# Fitting a nanobody to the MXAN-0049 immunity domain

A glutamate on a helix, with leucine and isoleucine side chains nearby, marks the site explored here. The target is a bacterial Immunity MXAN-0049 protein domain-containing protein, and the binder is a 125-residue nanobody. All structures and binding outcomes here are computed, not measured.

Target: MNFYLIGSLEGFNDLRFPNVEDWQNCMGHAEGLLKQWNPPEMEYIWKKSNRHKHFDLSQFCNPLLTISDKALSILENILIKNGEILDIKSPKGFYFFHCTNIIDALIEKESDIVWLDKERGWVSCINKFVLDKNKIQEQTIFRLPNVNCRYTFYGEEFKNLVLKHHLQGIHFDRYETIIIK

Starting nanobody: EVQLVESGGGVVQPGGSLRLSCAASGFTFSGKLMYWYRQAAGIERELIASIFSDDSTYYVDSVKGRFTISRDNSENTMYLQMNSLRAEDTGLYYCAKRPPNGYSSGLSLEKRYYWGQGTLVTVSS

Co-folded model of the target and the binder:
């Protein structure tokens, strides 16, 4: 079994929150955002882009995955088992997926963690993930706790659907090493 | 109040055609992602077609090339044109809409979406 981190590809005009504080307020909500969700008005990063492609998936608003109408129609069943779908007020045709399946799968002693402040538990990044197989062997999409919700892992079923249906906007070739043991 | 009302079902021979309608009210119809689902006896509802906010479309493999989803925003009505019907297309056909703001996995499919009452399609020789 394999799990992947995803990244956004260049060449697409991603959506962003006009106010960074609204994006920051989405972080760290393990129980979910749905109860108090007010669909935001998003903006395209590039005001004029005659060369950008339509994206179906974008990691730009991580921990929210931005998805198109097409991506939602194809991926809904696997996404909804692992979180929530949240509306975007504008532009139309886009939504967020927010993973709420939190699994404490990281074996910290065997992982390569770069700390901002180890005493406070503040992580800068993780270069190597060693994940507990017993905790994730039945999982399809999950998120790690305790790292500002920055790391959502996507399984083989998700990757296969993305590739089969040619969903545009993301890649599975992140630099981080992922070891399942 | 969101209401969806399907019509146009009936009995047809294999190879025949039917056109289903979904009359919508109680929400801003234009620009909404809308669905057609179907349900055979003893089986969960399955997605068959979607119409996107820009009116482009998606079909599952079993109906691609035979079914066409469309809509008329001025009449708040979505359509499903079904051609080359087969016995396995027999079932109850539903139009569906997502709930506002968002949704999660806490409810079954039948409770998560807004649904019509369904319209029965029987393909029988």
């Amino acid at each position: 079994m394999n799990f992947y981190l995803i990244g956004s590809l260049e060449g697409f005009n991603d959506l962003r929150f006009p106010n960074v504080e609204d994006w920051q307020n989405c972080m760290g909500h393990a129980e979910g955002l749905l109860k108090q969700w007010n669909p935001p008005e998003m903006e395209y990063i590039w005001k004029k882009s005659n060369r950008h492609k339509h994206f179906d998936l974008s990691q730009f608003c991580n921990p929210l995955l931005t998805i198109s109408d097409k991506a939602l129609s194809i991926l809904e069943n696997i996404l909804i088992k692992n979180g929530e779908i949240l509306d975007i007020k504008s532009p139309k045709g886009f939504y967020f997926f927010h993973c709420t399946n939190i699994i404490d799968a990281l074996i910290e002693k065997e992982s390569d963690i770069v700390w901002l402040d180890k005493e406070r538990g503040w992580v800068s990044c993780i270069n190597k993930f060693v994940l507990d197989k017993n905790k994730i062997q039945e999982q399809t999409i999950f998120r790690l706790p305790n790292v500002n919700c920055r790391y959502t892992f996507y399984g083989e079923e998700f990757k296969n659907l993305v590739l089969k249906h040619h969903l545009q906007g993301i890649h599975f070739d992140r630099y981080e090493t992922i070891i399942i043991k | 109040e969101v209401q969806l009302v399907e019509s146009g079902g009936g009995v047809v021979q294999p190879g025949g055609s039917l056109r289903l309608s979904c009359a919508a009210s109680g929400f801003t119809f234009s620009g909404k992602l809308m669905y057609w689902y179907r349900q055979a006896a003893g089986i969960e509802r399955e997605l068959i077609a979607s119409i996107f906010s820009d009116d482009s479309t998606y079909y599952v493999d079993s109906v691609k090339g035979r079914f066409t989803i469309s809509r008329d925003n001025s009449e708040n009505t979505m359509y499903l044109q079904m051609n080359s019907l087969r016995a396995e297309d027999t079932g109850l056909y539903y139009c569906a809409k997502r709930p506002p703001n968002g949704y999660s996995s806490g409810l079954s499919l039948e409770k998560r979406y807004y649904w019509g009452q369904g319209t029965l399609v029987t393909v029988s020789s």

Numbering is sequential along each chain, not by an antibody scheme. Each trial makes its swaps in the incumbent, the best design so far, and only a predicted gain carries them forward.

## 1. p.Pro100Glu

Binder Pro100, in CDR3, grazes target Asp87. What does glutamate do here?

Result: The prediction is about level, and proline stays. Glutamate puts a like charge near Asp87, apparently at little cost.

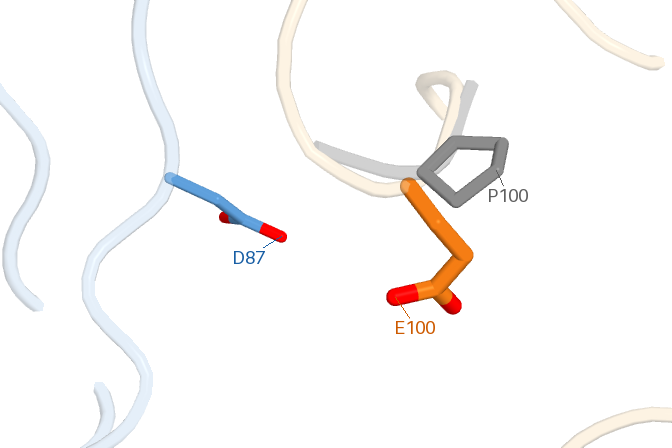
The p.Pro100Glu swap beside target Asp87, with the old side chain gray, the new one orange and target residues blue. These views use one predicted model apiece and draw its polar contacts as dashes; some don't hold up in repeat predictions, and the text doesn't count them.

## 2. p.Phe52Lys

Binder Phe52, in CDR2, rests against target Asp69 and Lys70. How does lysine compare?

Result: A large predicted loss. The nanobody cannot be placed reliably, perhaps because this patch needs phenylalanine's particular shape.

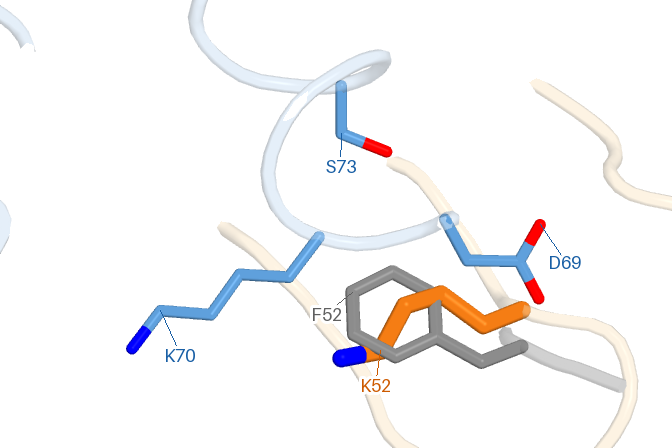
The p.Phe52Lys swap with target Asp69, Lys70 and Ser73.

## 3. p.Leu33Pro

In CDR1, binder Leu33 nestles against target Asp69, Leu72 and Tyr95. What happens with proline?

Result: It comes out far behind in the prediction, with no dependable complex. Proline probably gives up hydrophobic contact and may distort the backbone.

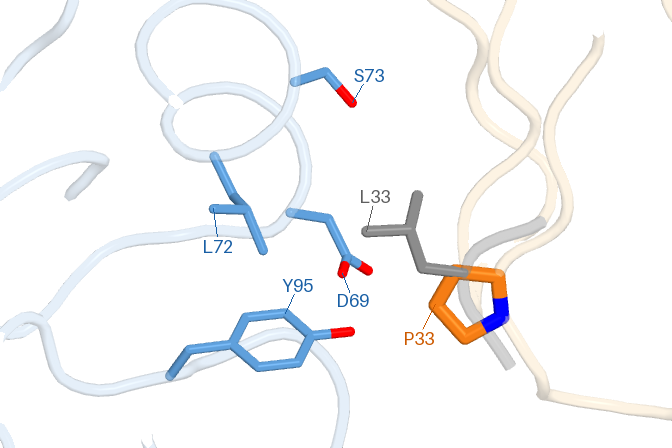
The p.Leu33Pro swap with target Asp69, Leu72, Ser73 and Tyr95.

## 4. p.Ser104Val

Binder Ser104, in CDR3, brushes target Leu34, Ile80, Gly83 and Glu84. How does valine fare?

Result: The predicted loss is large and the binding geometry uncertain. Branched valine may be too bulky here.

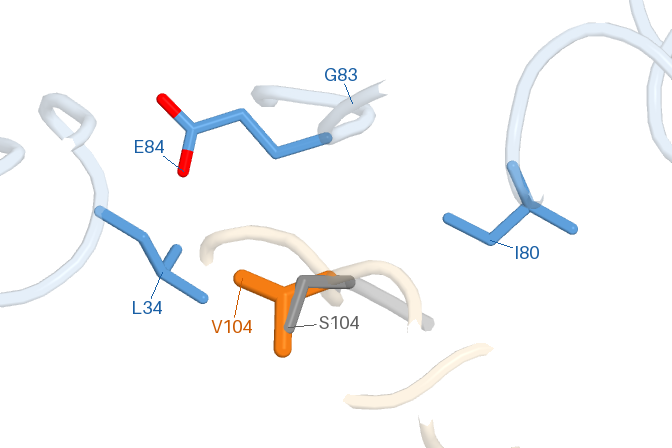
The p.Ser104Val swap with target Leu34, Ile80, Gly83 and Glu84.

## 5. p.Ser104Gly

What if the same serine, with those light contacts, becomes glycine?

Result: A predicted gain, so Gly104 joins the incumbent. It skims the same target residues, while binder Lys32 no longer sits near the like charge of target Lys92. Dropping the side chain may let the loop settle more comfortably.

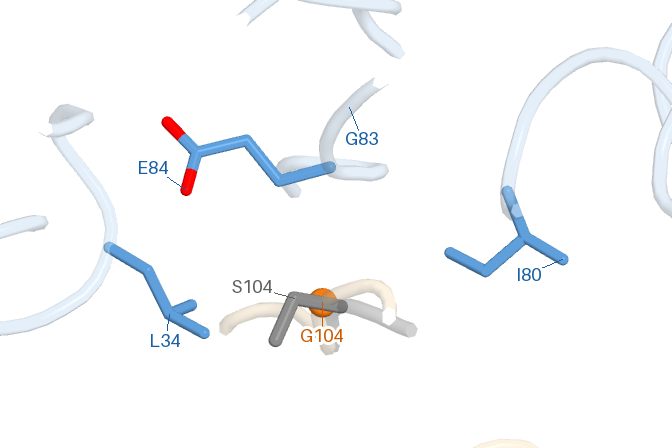
The p.Ser104Gly swap with target Leu34, Ile80, Gly83 and Glu84.

## 6. p.Gly31Asp

Binder Gly31, in CDR1, only just reaches target Lys92. What does aspartate change?

Result: The design comes out ahead in the prediction, and Asp31 is kept. It lies against target Lys92, where opposite charges plausibly help, although no salt bridge is modelled.

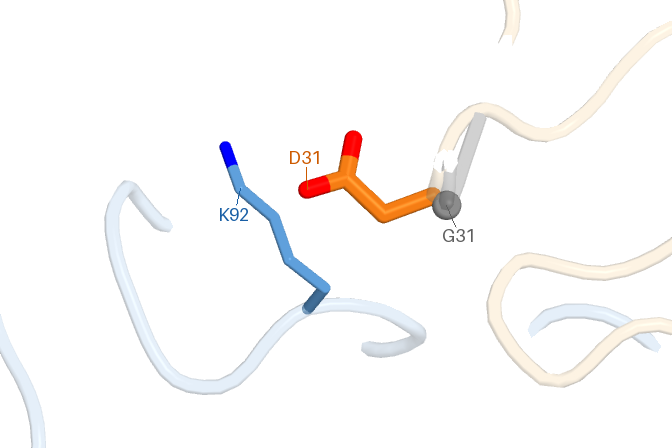
The p.Gly31Asp swap with target Lys92.

## 7. p.Asn101Gly + p.Arg112Tyr + p.Tyr113His

In the binder's CDR3, Asn101 touches target Pro39 and hydrogen-bonds through its backbone to Asp87. Binder Arg112 forms a salt bridge with target Glu76 and touches Ile80, while binder Tyr113 hydrogen-bonds to that glutamate. What follows from swapping all three?

Result: A large predicted loss. Gly101 keeps some backbone bonding to Asp87 but leaves Pro39. Tyr112 meets Glu76 and Ile80 without a salt bridge, and His113 still bonds to Glu76. Contacts also shift elsewhere, and no single swap can be blamed.

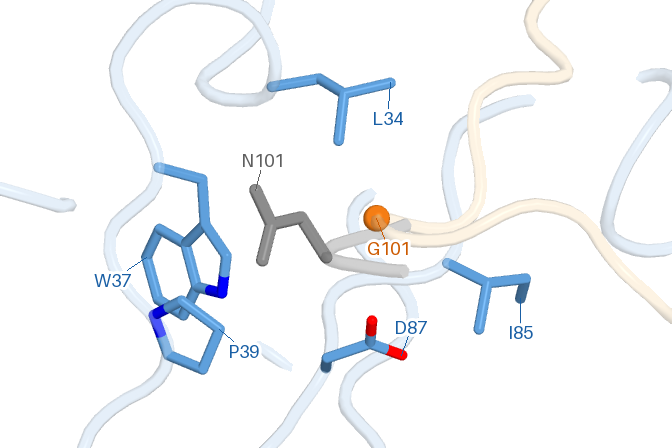
The p.Asn101Gly swap with target Leu34, Trp37, Pro39, Ile85 and Asp87.

## 8. p.Asp31Asn + p.Phe52Leu + p.Ser105Lys

Binder Asp31 meets target Lys92, binder Phe52 meets target Asp69 and Lys70, and CDR3's Ser105 shares a backbone hydrogen bond with target Gly83. How does this combination fare?

Result: It falls far behind in the prediction. Asn31 scarcely reaches Lys92, Leu52 keeps phenylalanine's partners, and Lys105 retains the backbone bond while lying along target Lys81, Asn82 and Gly83. Binder Leu33 loses target Leu72. Removing the negative charge or the ring could each contribute.

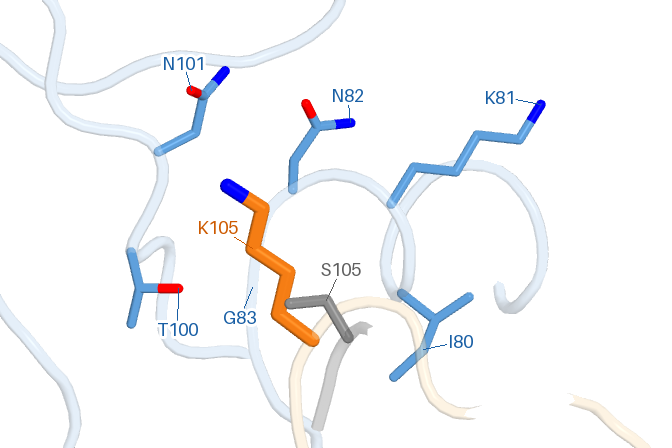
The p.Ser105Lys swap with target residues including Lys81, Asn82 and Gly83.

## 9. p.Gly102Asn + p.Gly104Asp + p.Arg112Ala

In CDR3, Gly102 skims target Leu34 and Ile85 through Asp87. Binder Gly104 lies lightly by target Gly83 and Glu84, and binder Arg112 pairs with target Glu76. What comes of changing them together?

Result: The prediction shows a large loss and no trustworthy placement. Crowding at the former glycines or removal of the salt bridge could be responsible, but the effects cannot be separated.

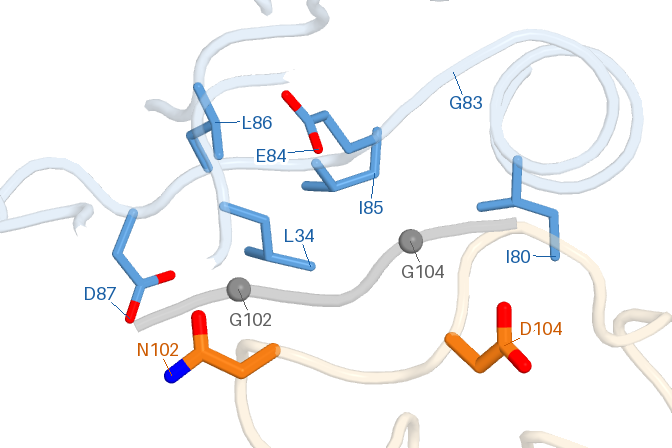
The p.Gly102Asn + p.Gly104Asp swaps with target Leu34, Ile80 and Gly83 through Asp87.

## 10. p.Asn101Gly

Binder Asn101 contacts target Pro39 and Asp87. What does glycine do on its own?

Result: This swap alone brings a large predicted loss, leaving the complex unresolved. Asparagine probably supplies useful contact with Pro39 and keeps the backbone steadier against Asp87 than flexible glycine can.

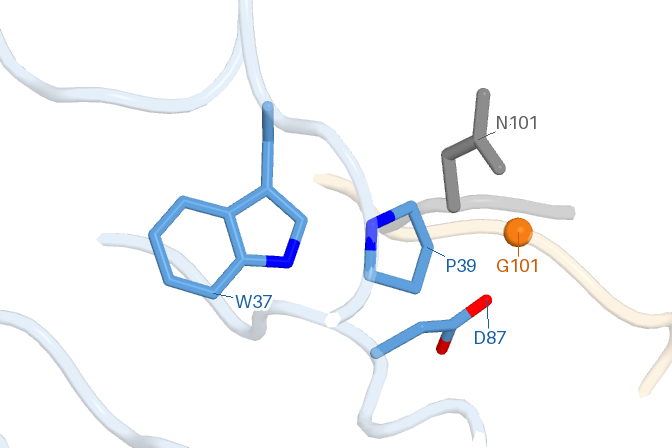
The p.Asn101Gly swap with target Trp37, Pro39 and Asp87.

## 11. p.Ser50Lys

Binder Ser50, in CDR2, hydrogen-bonds to target Ser73. What is the effect of lysine?

Result: The variant comes out far behind in the prediction, without a reliable docking position. A long, charged side chain likely cannot fit where the small hydroxyl meets the helix.

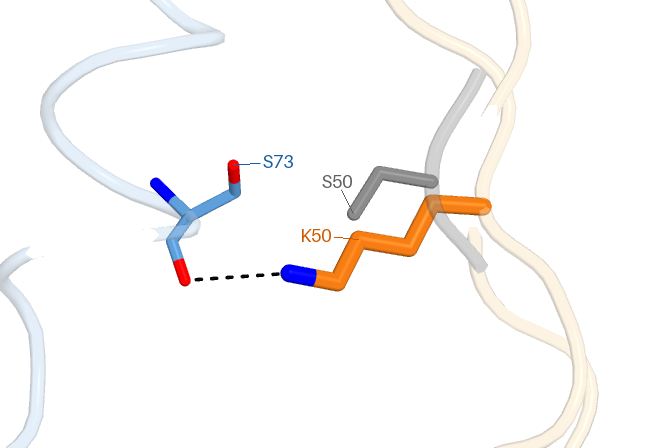
The p.Ser50Lys swap with target Ser73.

## 12. p.Tyr35Trp + p.Ser105Pro + p.Tyr113His

Binder Tyr35, in CDR1, grazes target Leu72, Ser73 and Glu76. Binder Ser105 and Tyr113 hydrogen-bond to target Gly83 and Glu76, respectively. How do these swaps fare together?

Result: A predicted gain, and all three enter the incumbent. Trp35 presses against Leu72 and Glu76 and hydrogen-bonds to Ser73, which binder Tyr58 no longer touches. Pro105 trades the backbone bond for close contact with Gly83, and His113 preserves the bond to Glu76. Tryptophan's larger ring may fill space along the helix, though its share of the gain is not isolated.

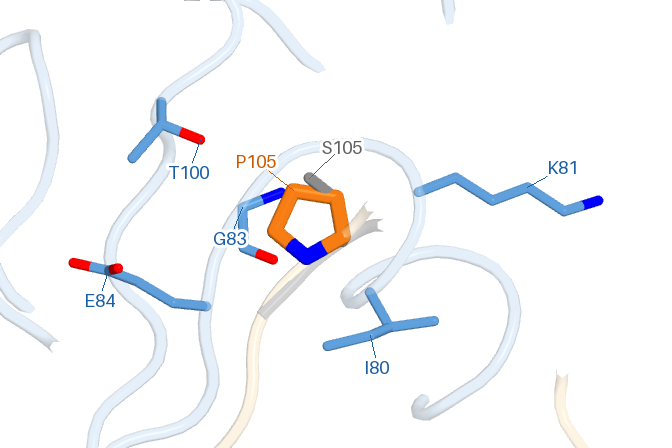
The p.Ser105Pro swap with target Ile80, Lys81, Gly83, Glu84 and Thr100.

## 13. p.Trp35Ala

Binder Trp35 now engages target Leu72, Ser73 and Glu76. What happens with alanine?

Result: The predicted loss is large, and no convincing arrangement emerges. A methyl group cannot supply the ring's hydrogen bond and probably leaves a gap.

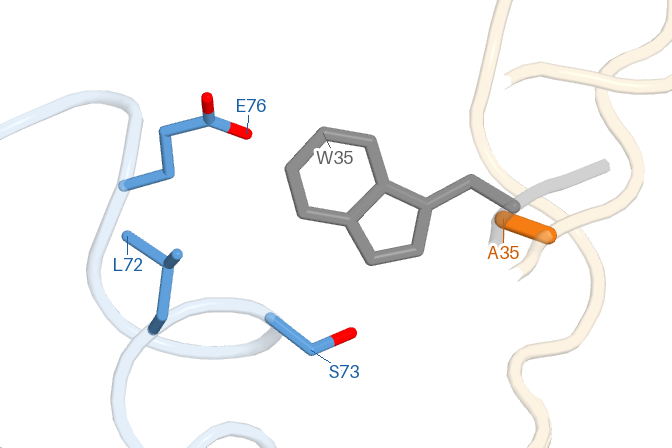
The p.Trp35Ala swap with target Leu72, Ser73 and Glu76.

## 14. p.Phe52Leu

Binder Phe52 still leans on target Asp69 and Lys70. How does leucine do as a lone swap?

Result: It lands far behind in the prediction, despite touching the same residues. Binder Ser53 loses its contact with target Lys92 and its hydrogen bond to the Gly93 backbone, while binder Asp61 gains a salt bridge with target Lys164. Phenylalanine may help seat CDR2.

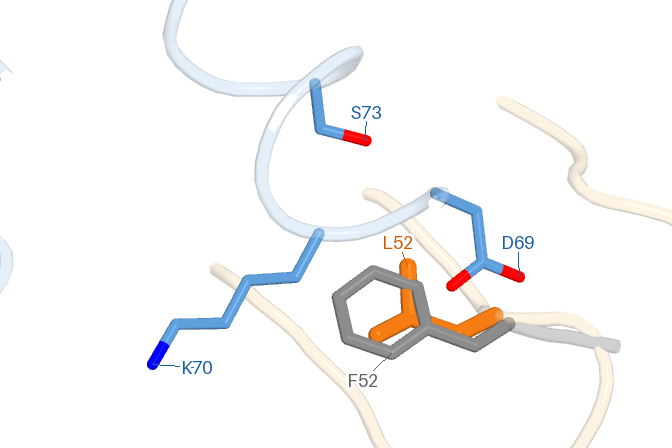
The p.Phe52Leu swap with target Asp69, Lys70 and Ser73.

## 15. p.Phe52Tyr

What if that same binder ring, against target Asp69 and Lys70, acquires a hydroxyl?

Result: A large predicted loss, with the nanobody's position in doubt. No contacts are available to explain it, but the hydroxyl may clash or be buried without a partner.

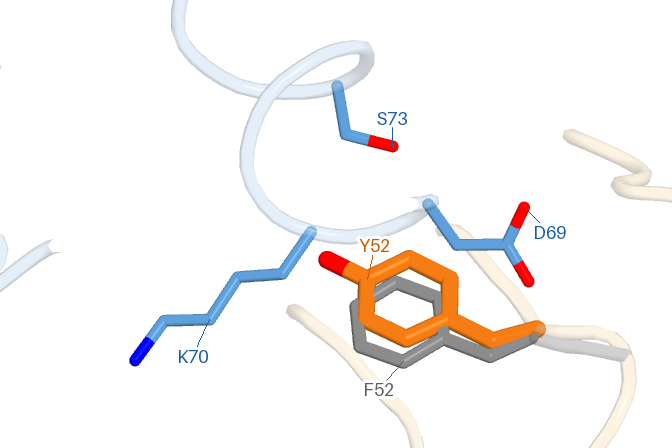
The p.Phe52Tyr swap with target Asp69, Lys70 and Ser73.

## Which design leads overall?

The design from trial 12 comes out far ahead of the start in the prediction, with a confidently modelled interface. It carries p.Gly31Asp + p.Tyr35Trp + p.Ser104Gly + p.Ser105Pro + p.Tyr113His.

Final nanobody: EVQLVESGGGVVQPGGSLRLSCAASGFTFSDKLMWWYRQAAGIERELIASIFSDDSTYYVDSVKGRFTISRDNSENTMYLQMNSLRAEDTGLYYCAKRPPNGYGPGLSLEKRHYWGQGTLVTVSS

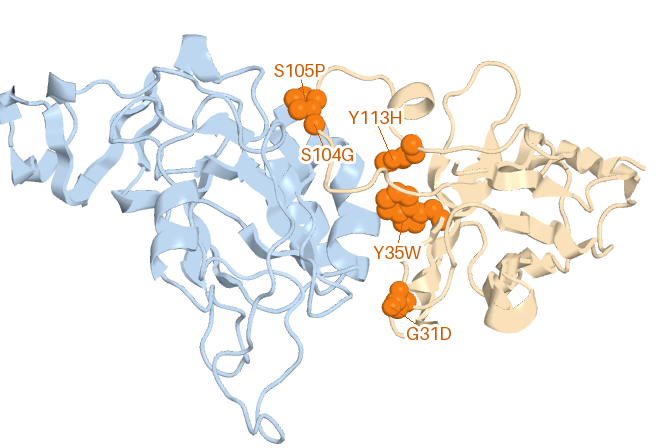
The final complex, with the target pale blue, the binder pale orange and side chains that differ from the start as orange spheres.

## What does this target want from a binder?

Along the target helix from Asp69 to Glu76, the predictions favor closely fitted binder side chains: hydrophobic Leu33, a large ring at 35, small polar Ser50, and phenylalanine at 52 over lysine, leucine or tyrosine. They also favor binder Asp31 beside target Lys92.

In CDR3, they favor Asn101 against target Pro39 and Asp87, and glycine at 104. The leading model also pairs binder Arg98 with target Asp87 and surrounds target Glu76 with binder Tyr103, Arg112 and His113, though none of these is tested alone.

The predictions disfavor proline at binder position 33, alanine at 35, lysine at 50, glycine at 101 and added bulk at 104.